The binder covered a patch on the sulfurtransferase TusA from Burkholderiales where a cysteine-bearing loop runs into a helix, with a second helix lying alongside. The patch mixed exposed hydrophobic side chains with charged ones, chiefly lysines and arginines. The binder was an antibody Fv, and residues are numbered sequentially along each chain. Nothing was tested at the bench: all structures and effects on binding were computed.

The target sequence: MSASDATGGAGELPAHQHEVDATGLNCPLPILRAKKALAQMGSGDVLRVLTTDPNAVRDFQAFSRQTGNALLAQQSDDGRTAHFLRRR

The starting heavy and light chains: VH: EVQLVESGGGLVQPGGSLRLSCAASGFDPDFHRVHWVRQAPGKGLEWVASIITLLNIPYYADSVKGRFTISADTSKNTAYLQMNSLRAEDTAVYYCAREDYDDDHFKYRGFDYWGQGTLVTVSS VL: DIQMTQSPSSLSASVGDRVTITCRASQDIGNNLAWYQQKPGKAPKLLIYSADYLESGVPSRFSGSRSGTDFTLTISSLQPEDFATYYCQQIDSYNGAITFGQGTKVEIK

The predicted pose of the binder on its target:
């Protein structure tokens, strides 16, 4: 399982080295943006992806399972969700 | 050099089944959604199904839900449309198409490449 | 689901005419609309995406525009190769559904 089960937790968020703003975008654009960004990152680096698409929580969980990039946390606040992915 | 090639069309009786294939080459399907679109003789375009191949998440038109299943085999760069419980109104040319995006402007581009189509005829 | 109402269903025109085809979306879709050209026996060809962006290799006589939920494809001076059927398409459906307009056949007068 990822560090988060589809909704944000109350714990400290992981440090991140890269960020993608995918707010205002709908499936599959946030996933494709994240995949593109992860491909340019070193193994072990953390990407923070910001989304507003309600489907993104499920989509990033599927993405993590399918690609092996670990989903460390998901935190939702006021219609926005941050997804933290560690490059495999 | 992007190509999509459909196969598996043919003549089938009502209630029968067919499986269509869409073989893709010249691009990484993980960065695209793949669609099936059909066109009955003399009629317009009708979207049938799509799959986000990277996530294995399918979508269906209401007219085919419960009868058709879209799937993808990423190791073969191929999408499939399993069509069951076929009806006369399913008679059409079936196209597969690639959905693309304009990275420079963060936009949907639409279906920039289409296959040649494969004919499915459902007749007694 | 989003419905795309395309008009007219057909029109007759002469070479050199200005041709205008419209599509109306049943709800706000932003600029997420594409236009296609289809000739008999061929797959559709993408002309315009995101309402007004011209696809590479498409002649500049084709243009698109949006006003709210109304979208327009314009051919400024019709050429012999433009006699075809044209479709609009809503492209961004967060529930996964994609819809085409019913098409507009452009015929020689």
């Amino acid at each position: 399982m990822s560090a988060s089960d589809a909704t944000g937790g109350a714990g400290e968020l992981p440090a991140h080295q890269h960020e993608v703003d995918a707010t205002g975008l709908n499936c599959p654009l946030p996933i494709l943006r994240a995949k593109k960004a992860l491909a340019q990152m070193g193994s072990g680096d953390v990407l923070r992806v910001l989304t507003t698409d309600p489907n993104a929580v499920r989509d990033f969980q599927a993405f993590s399972r399918q690609t092996g990039n670990a989903l460390l946390a998901q935190q939702s606040d006021d219609g926005r969700t941050a997804h933290f992915l560690r490059r495999r | 050099e992007v190509q999509l090639v459909e196969s598996g069309g043919g003549l089938v009786q009502p209630g029968g089944s067919l499986r269509l294939s869409c073989a893709a080459s010249g691009f990484d399907p993980d960065f695209h959604r793949v669609h099936w679109v059909r066109q009955a003789p003399g009629k317009g375009l009708e979207w049938v199904a799509s799959i986000i191949t990277l996530l294995n998440i399918p979508y269906y038109a209401d007219s085919v839900k419960g009868r058709f299943t879209i799937s993808a085999d990423t190791s073969k760069n191929t999408a499939y449309l399993q069509m069951n419980s076929l009806r006369a109104e399913d008679t059409a040319v079936y196209y597969c198409a690639r959905e693309d995006y304009d990275d420079d402007h963060f936009k949907y581009r639409g279906f920039d490449y289409w296959g040649q189509g494969t004919l499915v005829t459902v007749s007694s | 689901d989003i419905q795309m109402t395309q008009s007219p269903s057909s029109l007759s025109a002469s070479v050199g005419d200005r041709v205008t085809i419209t599509c109306r979306a049943s709800q706000d879709i932003g600029n997420n609309l594409a236009w296609y050209q289809q000739k008999p026996g061929k797959a559709p060809k993408l002309l315009i995406y995101s309402a007004d962006y011209l696809e590479s290799g498409v002649p500049s006589r084709f243009s698109g525009s949006r006003s709210g939920t109304d979208f327009t494809l314009t051919i400024s001076s019709l050429q012999p190769e433009d006699f075809a059927t044209y479709y609009c398409q809503q492209i961004d459906s967060y529930n996964g559904a994609i819809t085409f307009g019913q098409g507009t056949k452009v015929e020689i007068k």

Each step made one or two mutations in the template, the best design up to that point, and was judged against it.

The first step paired heavy-chain Y101A with light-chain D92P. Y101, in CDR-H3, lay across target P28, L29 and L32, while D92, in CDR-L3, grazed target N26. Predicted affinity fell sharply. Alanine reached only L32, and proline made no lasting contact. Uncovering that hydrophobic surface was a plausible cost, though proline may also have strained its loop.

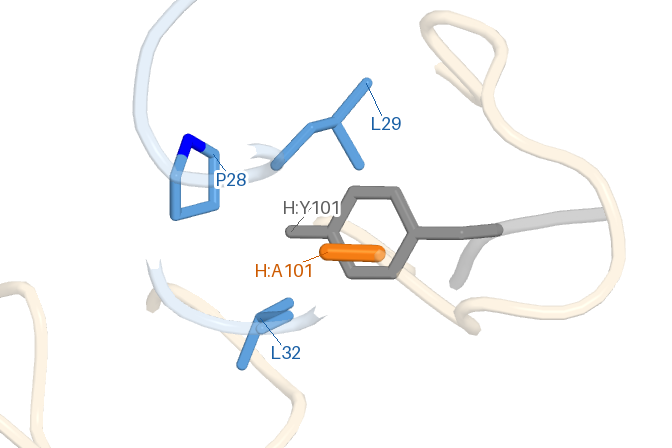
Heavy-chain Y101A beside target P28, L29 and L32, with the old side chain gray, the new one orange and target residues blue. Here and below, any dashes link polar atoms that lie close in one sampled model; the text follows the consensus of the predictions, so the two can differ.

Heavy-chain Y101W/D103W replaced the same tyrosine and an aspartate that formed a salt bridge with target K36. The variant badly underperformed in silico. It could not be placed reliably on the target, so its contacts were unknown. Two bulky rings may have crowded the interface, and tryptophan could not supply the lost charge.

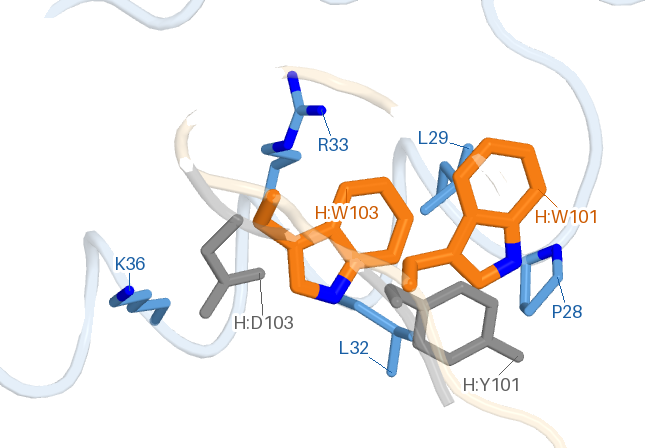
Heavy-chain Y101W/D103W overlaid on the template's pose, near target P28, L29, L32, R33 and K36.

Next came heavy-chain L55Y/Y101T. L55, in CDR-H2, nestled among target I31, D59, A62 and F63, and Y101 covered its hydrophobic patch. This design was expected to be a much weaker binder. Again no trustworthy pose emerged. Tyrosine may have been too large for the leucine's niche, or threonine too small and polar to replace a ring.

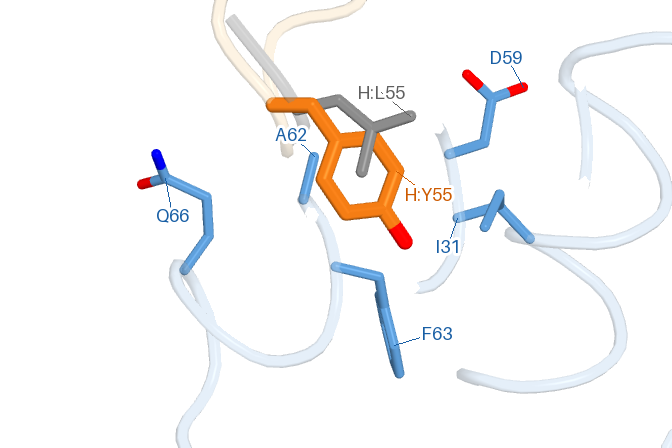
Heavy-chain L55Y overlaid on the template's pose, near target I31, D59, A62, F63 and Q66.

Heavy-chain D103S changed only the aspartate paired with target K36. Predicted affinity fell. Serine held no stable contact, and the binder shifted, bringing heavy-chain I52 against target C27. A negative charge probably suited this basic stretch of helix in a way that a short, neutral side chain could not.

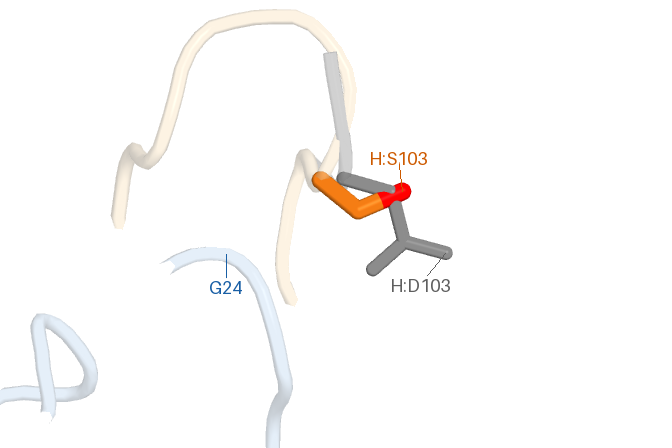
Heavy-chain D103S near target G24, with the old binder overlaid on the new pose.

Heavy-chain L54T altered a CDR-H2 leucine resting against target K35 and F63. The mutation was expected to hurt. Threonine merely brushed target Q66. Heavy-chain F31 picked up target I31 and F63, but heavy-chain I52 left target P28, heavy-chain L55 left target D59, and the salt bridge to K36 disappeared. The shorter, more polar side chain seemed a poorer cover for the target's phenylalanine.

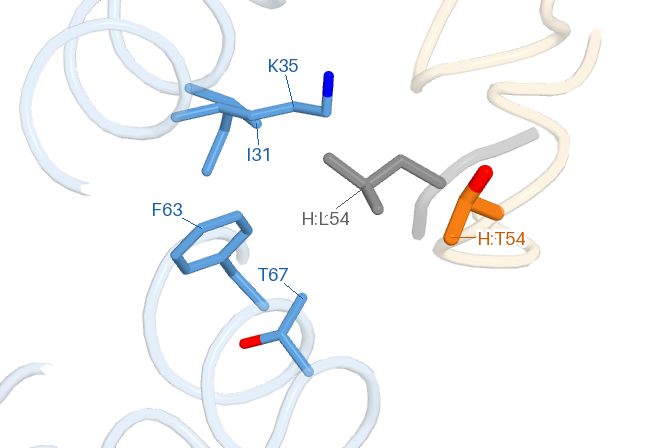
Heavy-chain L54T with target I31, K35, F63 and T67.

Light-chain S93Y enlarged a CDR-L3 serine that had no consistent partner on the target. Predicted affinity stayed about level, and the template was retained. The tyrosine skimmed target C27 and N55, while heavy-chain Y108 lost its hydrogen bond to the C27 backbone. There was apparently room for a ring here, but little for it to grip.

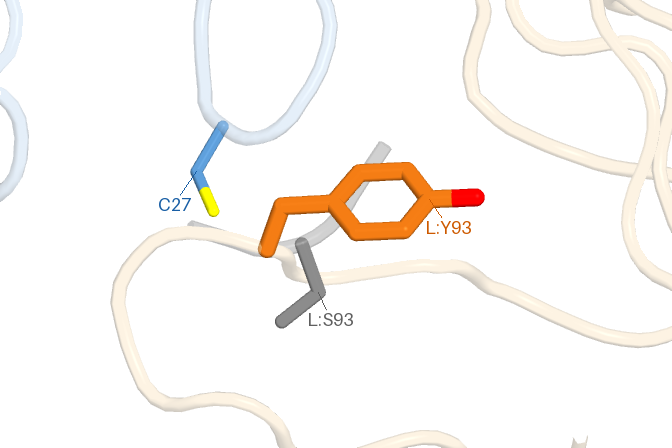
Light-chain S93Y beside target C27.

The following step combined heavy-chain F31W with light-chain G96Q. F31, in CDR-H1, leaned on target K35 and K36, whereas G96, in CDR-L3, had no regular contact. The pair outperformed the template in silico and was carried forward. Tryptophan kept both lysines and added target L32, and glutamine settled against target C27, although the heavy-chain D103 salt bridge was lost. A broad ring suits the long hydrocarbon stems of lysines, and glutamine offers reach that glycine lacks, so either mutation could have contributed.

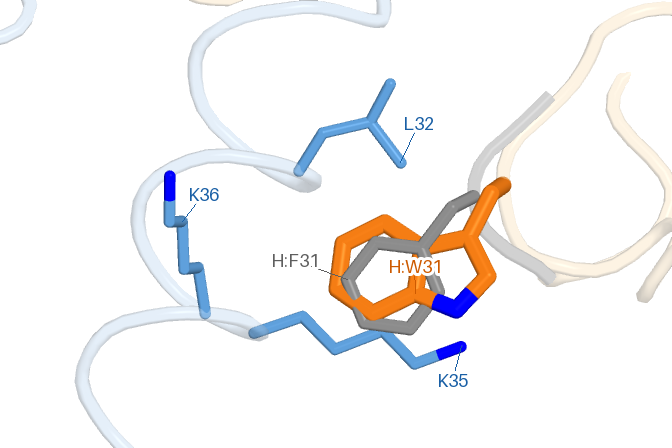
Heavy-chain F31W with target L32, K35 and K36.

Light-chain S93Y/Y94I changed two neighbors. In the new template, S93 touched and hydrogen-bonded to target N26, and Y94 lay against target P54. Predicted affinity rose, and this design became the template. Y93 rested on N26, and the backbone of I94 hydrogen-bonded to target N55. Heavy-chain I57 also reached target A62, and the D103 bridge to K36 returned. The loop may have seated better with its bulk moved along by one position. S93Y alone had been neutral, but on a different template, so the credit could not be divided.

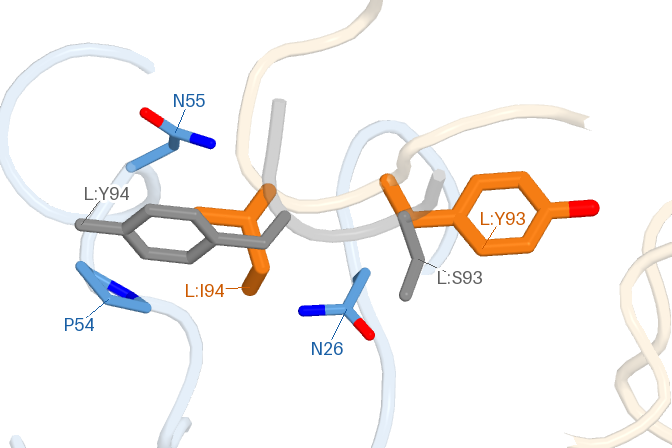
Light-chain S93Y/Y94I with target N26, P54 and N55.

Heavy-chain Y101D/K107L exchanged the tyrosine over target P28, L29 and L32, along with a CDR-H3 lysine that made no sustained contact. The combination was expected to hurt severely. Aspartate scarcely reached L32, and leucine found no partner. Heavy-chain W31, I52 and Y108 also lost contacts. Placing a charge against nonpolar surface was the likelier problem, because it gives up water without gaining a counter-charge.

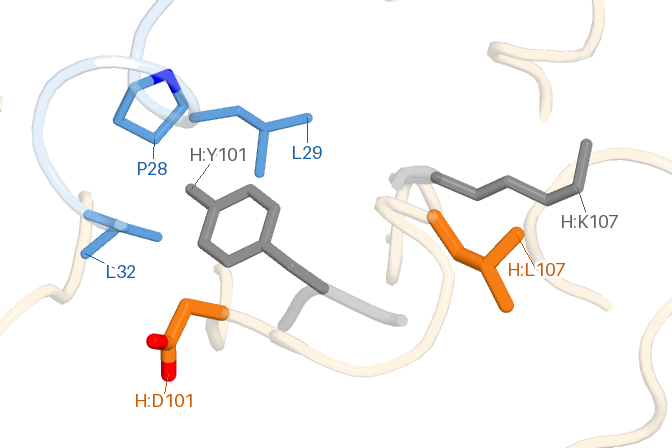
Heavy-chain Y101D/K107L with target P28, L29 and L32.

In heavy-chain D30E/L55K, the original aspartate had only glancing contact with target L32 and K35, while the leucine sat among target I31, D59, A62 and F63. Predicted affinity dropped steeply. No dependable pose was obtained. Despite the nearby D59, this niche was largely hydrophobic and probably unsuited to lysine, although D30E could not be ruled out.

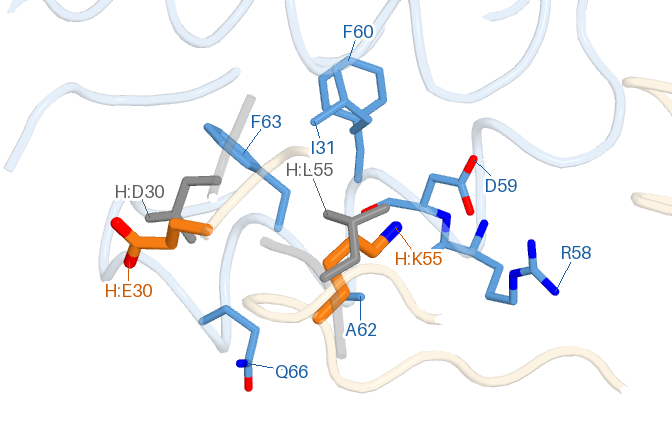
Heavy-chain D30E/L55K overlaid on the template's pose, near target I31, R58, D59, F60, A62, F63 and Q66.

Heavy-chain L54I/Y101D involved the leucine now touching target F63 and the tyrosine on target P28, L29 and L32. The result fell far short of the template in silico. Isoleucine kept F63 and added target K35 and T67, but aspartate held nothing, and heavy-chain Y108 let go of target N26 and L29. Whatever the isoleucine offered was probably overwhelmed by the change at 101.

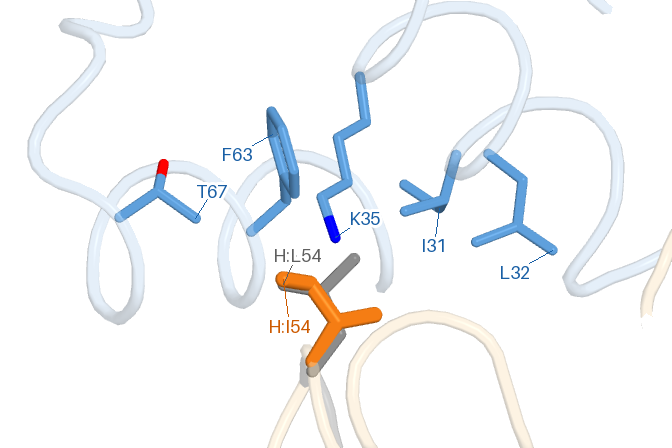
Heavy-chain L54I with target I31, L32, K35, F63 and T67.

Heavy-chain Y59W/Y101L replaced two tyrosines: Y59, in CDR-H2, hydrogen-bonded to target R58, and Y101 spanned target P28, L29 and L32. The variant was expected to bind about as well as the template, which stayed in place. The pose moved, with leucine touching only L32 and tryptophan covering target C27 and P28. Heavy-chain W31 gained target I31 and F63 as heavy-chain L55 and L54 gave them up. Leucine preserved the hydrophobic character at 101, and tryptophan may have compensated for its shorter reach.

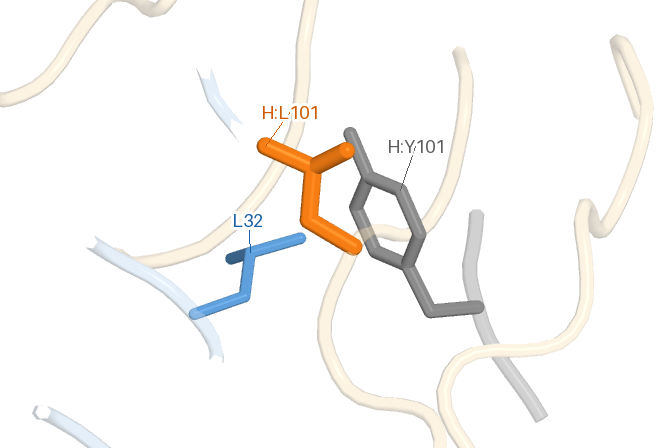
Heavy-chain Y101L beside target L32, with the old binder overlaid on the new pose.

Then came heavy-chain W31I/T53V. The tryptophan stretched over target L32, K35 and K36, while T53, in CDR-H2, had no persistent contact. A weaker binder was expected from this pair. Isoleucine retained only L32, valine stayed out of contact, and heavy-chain I52 slipped off target P28. Losing the ring over the lysines was a reasonable explanation, though an indirect effect of T53V remained possible.

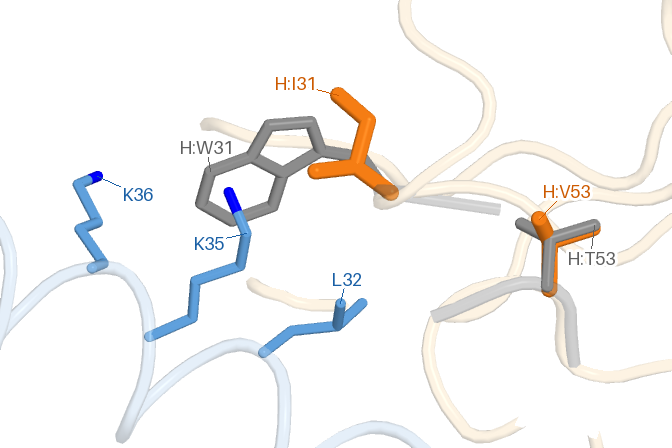
Heavy-chain W31I/T53V with target L32, K35 and K36.

Heavy-chain Y101D/D104E changed the tyrosine covering target P28, L29 and L32 and lengthened a CDR-H3 aspartate with no fixed partner. Predicted affinity fell a long way. E104 formed a salt bridge with target K36, and heavy-chain D30 formed one with target K35, but D101 touched only L32. Solvent-exposed charge pairs are often worth little, and these apparently could not repay the lost hydrophobic packing.

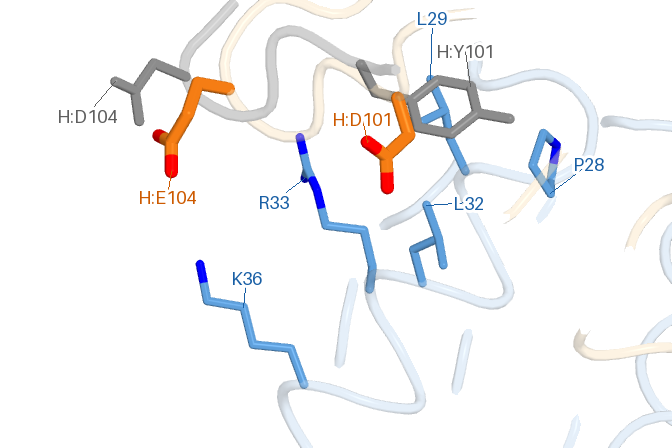
Heavy-chain Y101D/D104E with target P28, L29, L32, R33 and K36.

Light-chain E55Q/I98V made conservative changes in CDR-L2 and CDR-L3, at residues that did not engage the target. Predicted affinity was essentially unchanged, so neither was kept. The new side chains also stayed clear of the target, which probably explained the indifference, although heavy-chain F106 lost touch with target L25.

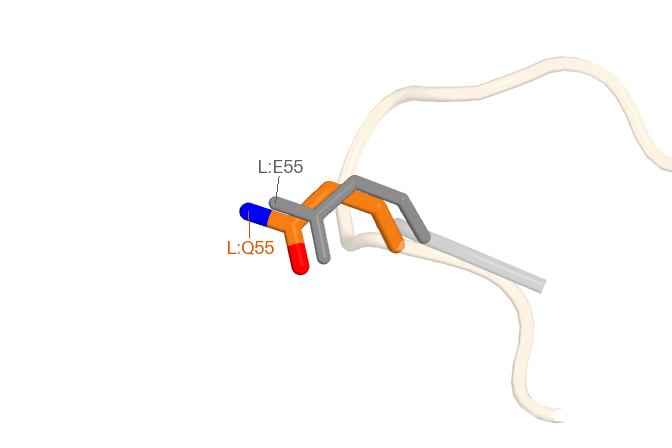
Light-chain E55Q, with no target residue close enough to be drawn.

Heavy-chain Y59M/Y101F took the hydroxyl from both the tyrosine bonded to target R58 and the one lying on target P28, L29 and L32. The design underperformed in silico. Phenylalanine preserved the contacts at 101, but methionine had no stable partner, and heavy-chain Y108 lost target N26 and L29. The missing bond to R58 may have mattered, or the hydroxyl at 101 may have helped position CDR-H3.

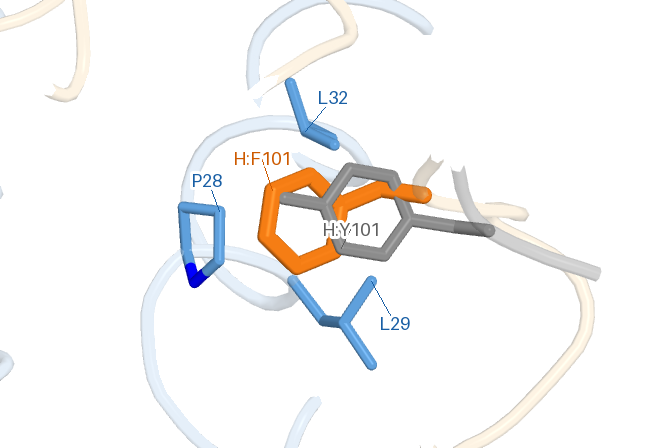
Heavy-chain Y101F with target P28, L29 and L32.

Heavy-chain Y101D was then made alone, replacing the ring on target P28, L29 and L32. It was expected to give a far weaker binder. Aspartate only grazed L32, and heavy-chain Y108 again lost its hydrogen bond to the target N26 backbone and its contact with L29. This mutation was thus enough to account for the large predicted losses of the pairs that contained it. A short, charged side chain apparently neither covered the patch nor supported the neighboring loop.

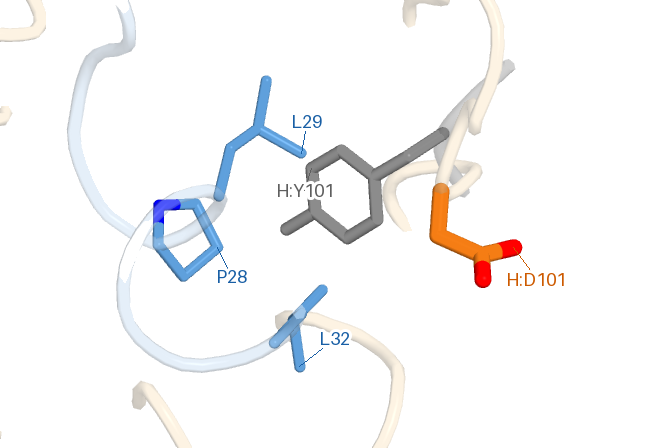
Heavy-chain Y101D with target P28, L29 and L32.

Heavy-chain F106G removed a CDR-H3 ring that pressed against target L25 and R33. Predicted affinity rose, and the mutation entered the template. Glycine only skimmed target L25, L29 and R33, and heavy-chain Y108 lost its bond to target N26, so the local contacts did not explain the gain. Heavy-chain D103 now bonded to target R33 through both its backbone and a salt bridge, suggesting that less bulk or more flexibility let the loop settle differently.

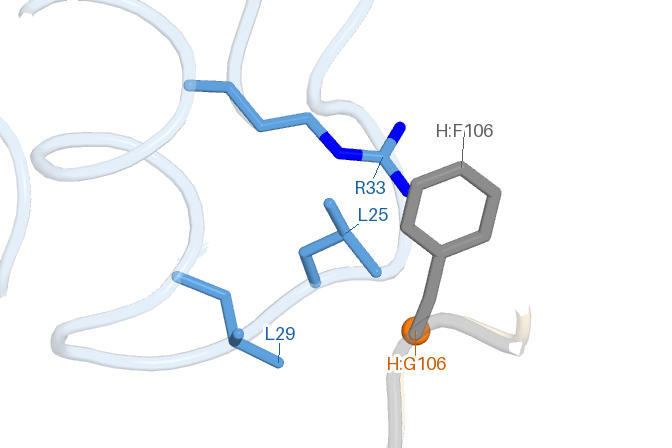
Heavy-chain F106G with target L25, L29 and R33.

That design was the best overall, carrying heavy-chain F31W/F106G and light-chain S93Y/Y94I/G96Q. It far outperformed the starting antibody in silico, and its interface was modelled with confidence.

The final chains: VH: EVQLVESGGGLVQPGGSLRLSCAASGFDPDWHRVHWVRQAPGKGLEWVASIITLLNIPYYADSVKGRFTISADTSKNTAYLQMNSLRAEDTAVYYCAREDYDDDHGKYRGFDYWGQGTLVTVSS VL: DIQMTQSPSSLSASVGDRVTITCRASQDIGNNLAWYQQKPGKAPKLLIYSADYLESGVPSRFSGSRSGTDFTLTISSLQPEDFATYYCQQIDYINQAITFGQGTKVEIK

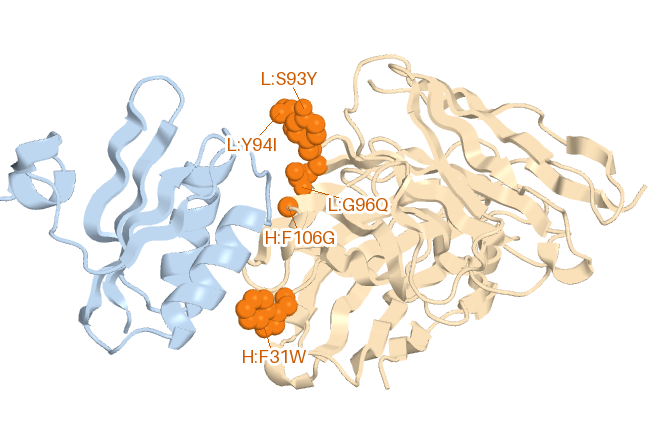
The whole final complex, with the target pale blue, the binder pale orange and side chains that differ from the start as orange spheres.

Taken together, the predictions favored hydrophobic cover at the center of this site. Target P28, L29 and L32 were best served by tyrosine at heavy-chain 101, with leucine matching it only alongside Y59W in a shifted pose. The surface around target I31, A62 and F63 suited leucines at heavy-chain 54 and 55, flanked by isoleucines at 52 and 57. A broad aromatic at heavy-chain 31 suited target L32, K35 and K36.

Around that center, the favored design offered an acidic residue at heavy-chain 103 to target R33 or K36, and glycine at 106. Heavy-chain R33 and Y108 and light-chain Q96 hydrogen-bonded to the target C27 backbone, while light-chain Y93 and I94 met target N26 and N55. The predictions argued most firmly against aspartate at heavy-chain 101, even with new salt bridges nearby, and also against threonine at 54 and serine at 103. On the less certain evidence of paired mutations, they disfavored very small or oversized residues at heavy-chain 101, tyrosine or lysine at 55, and loss of the ring at 31.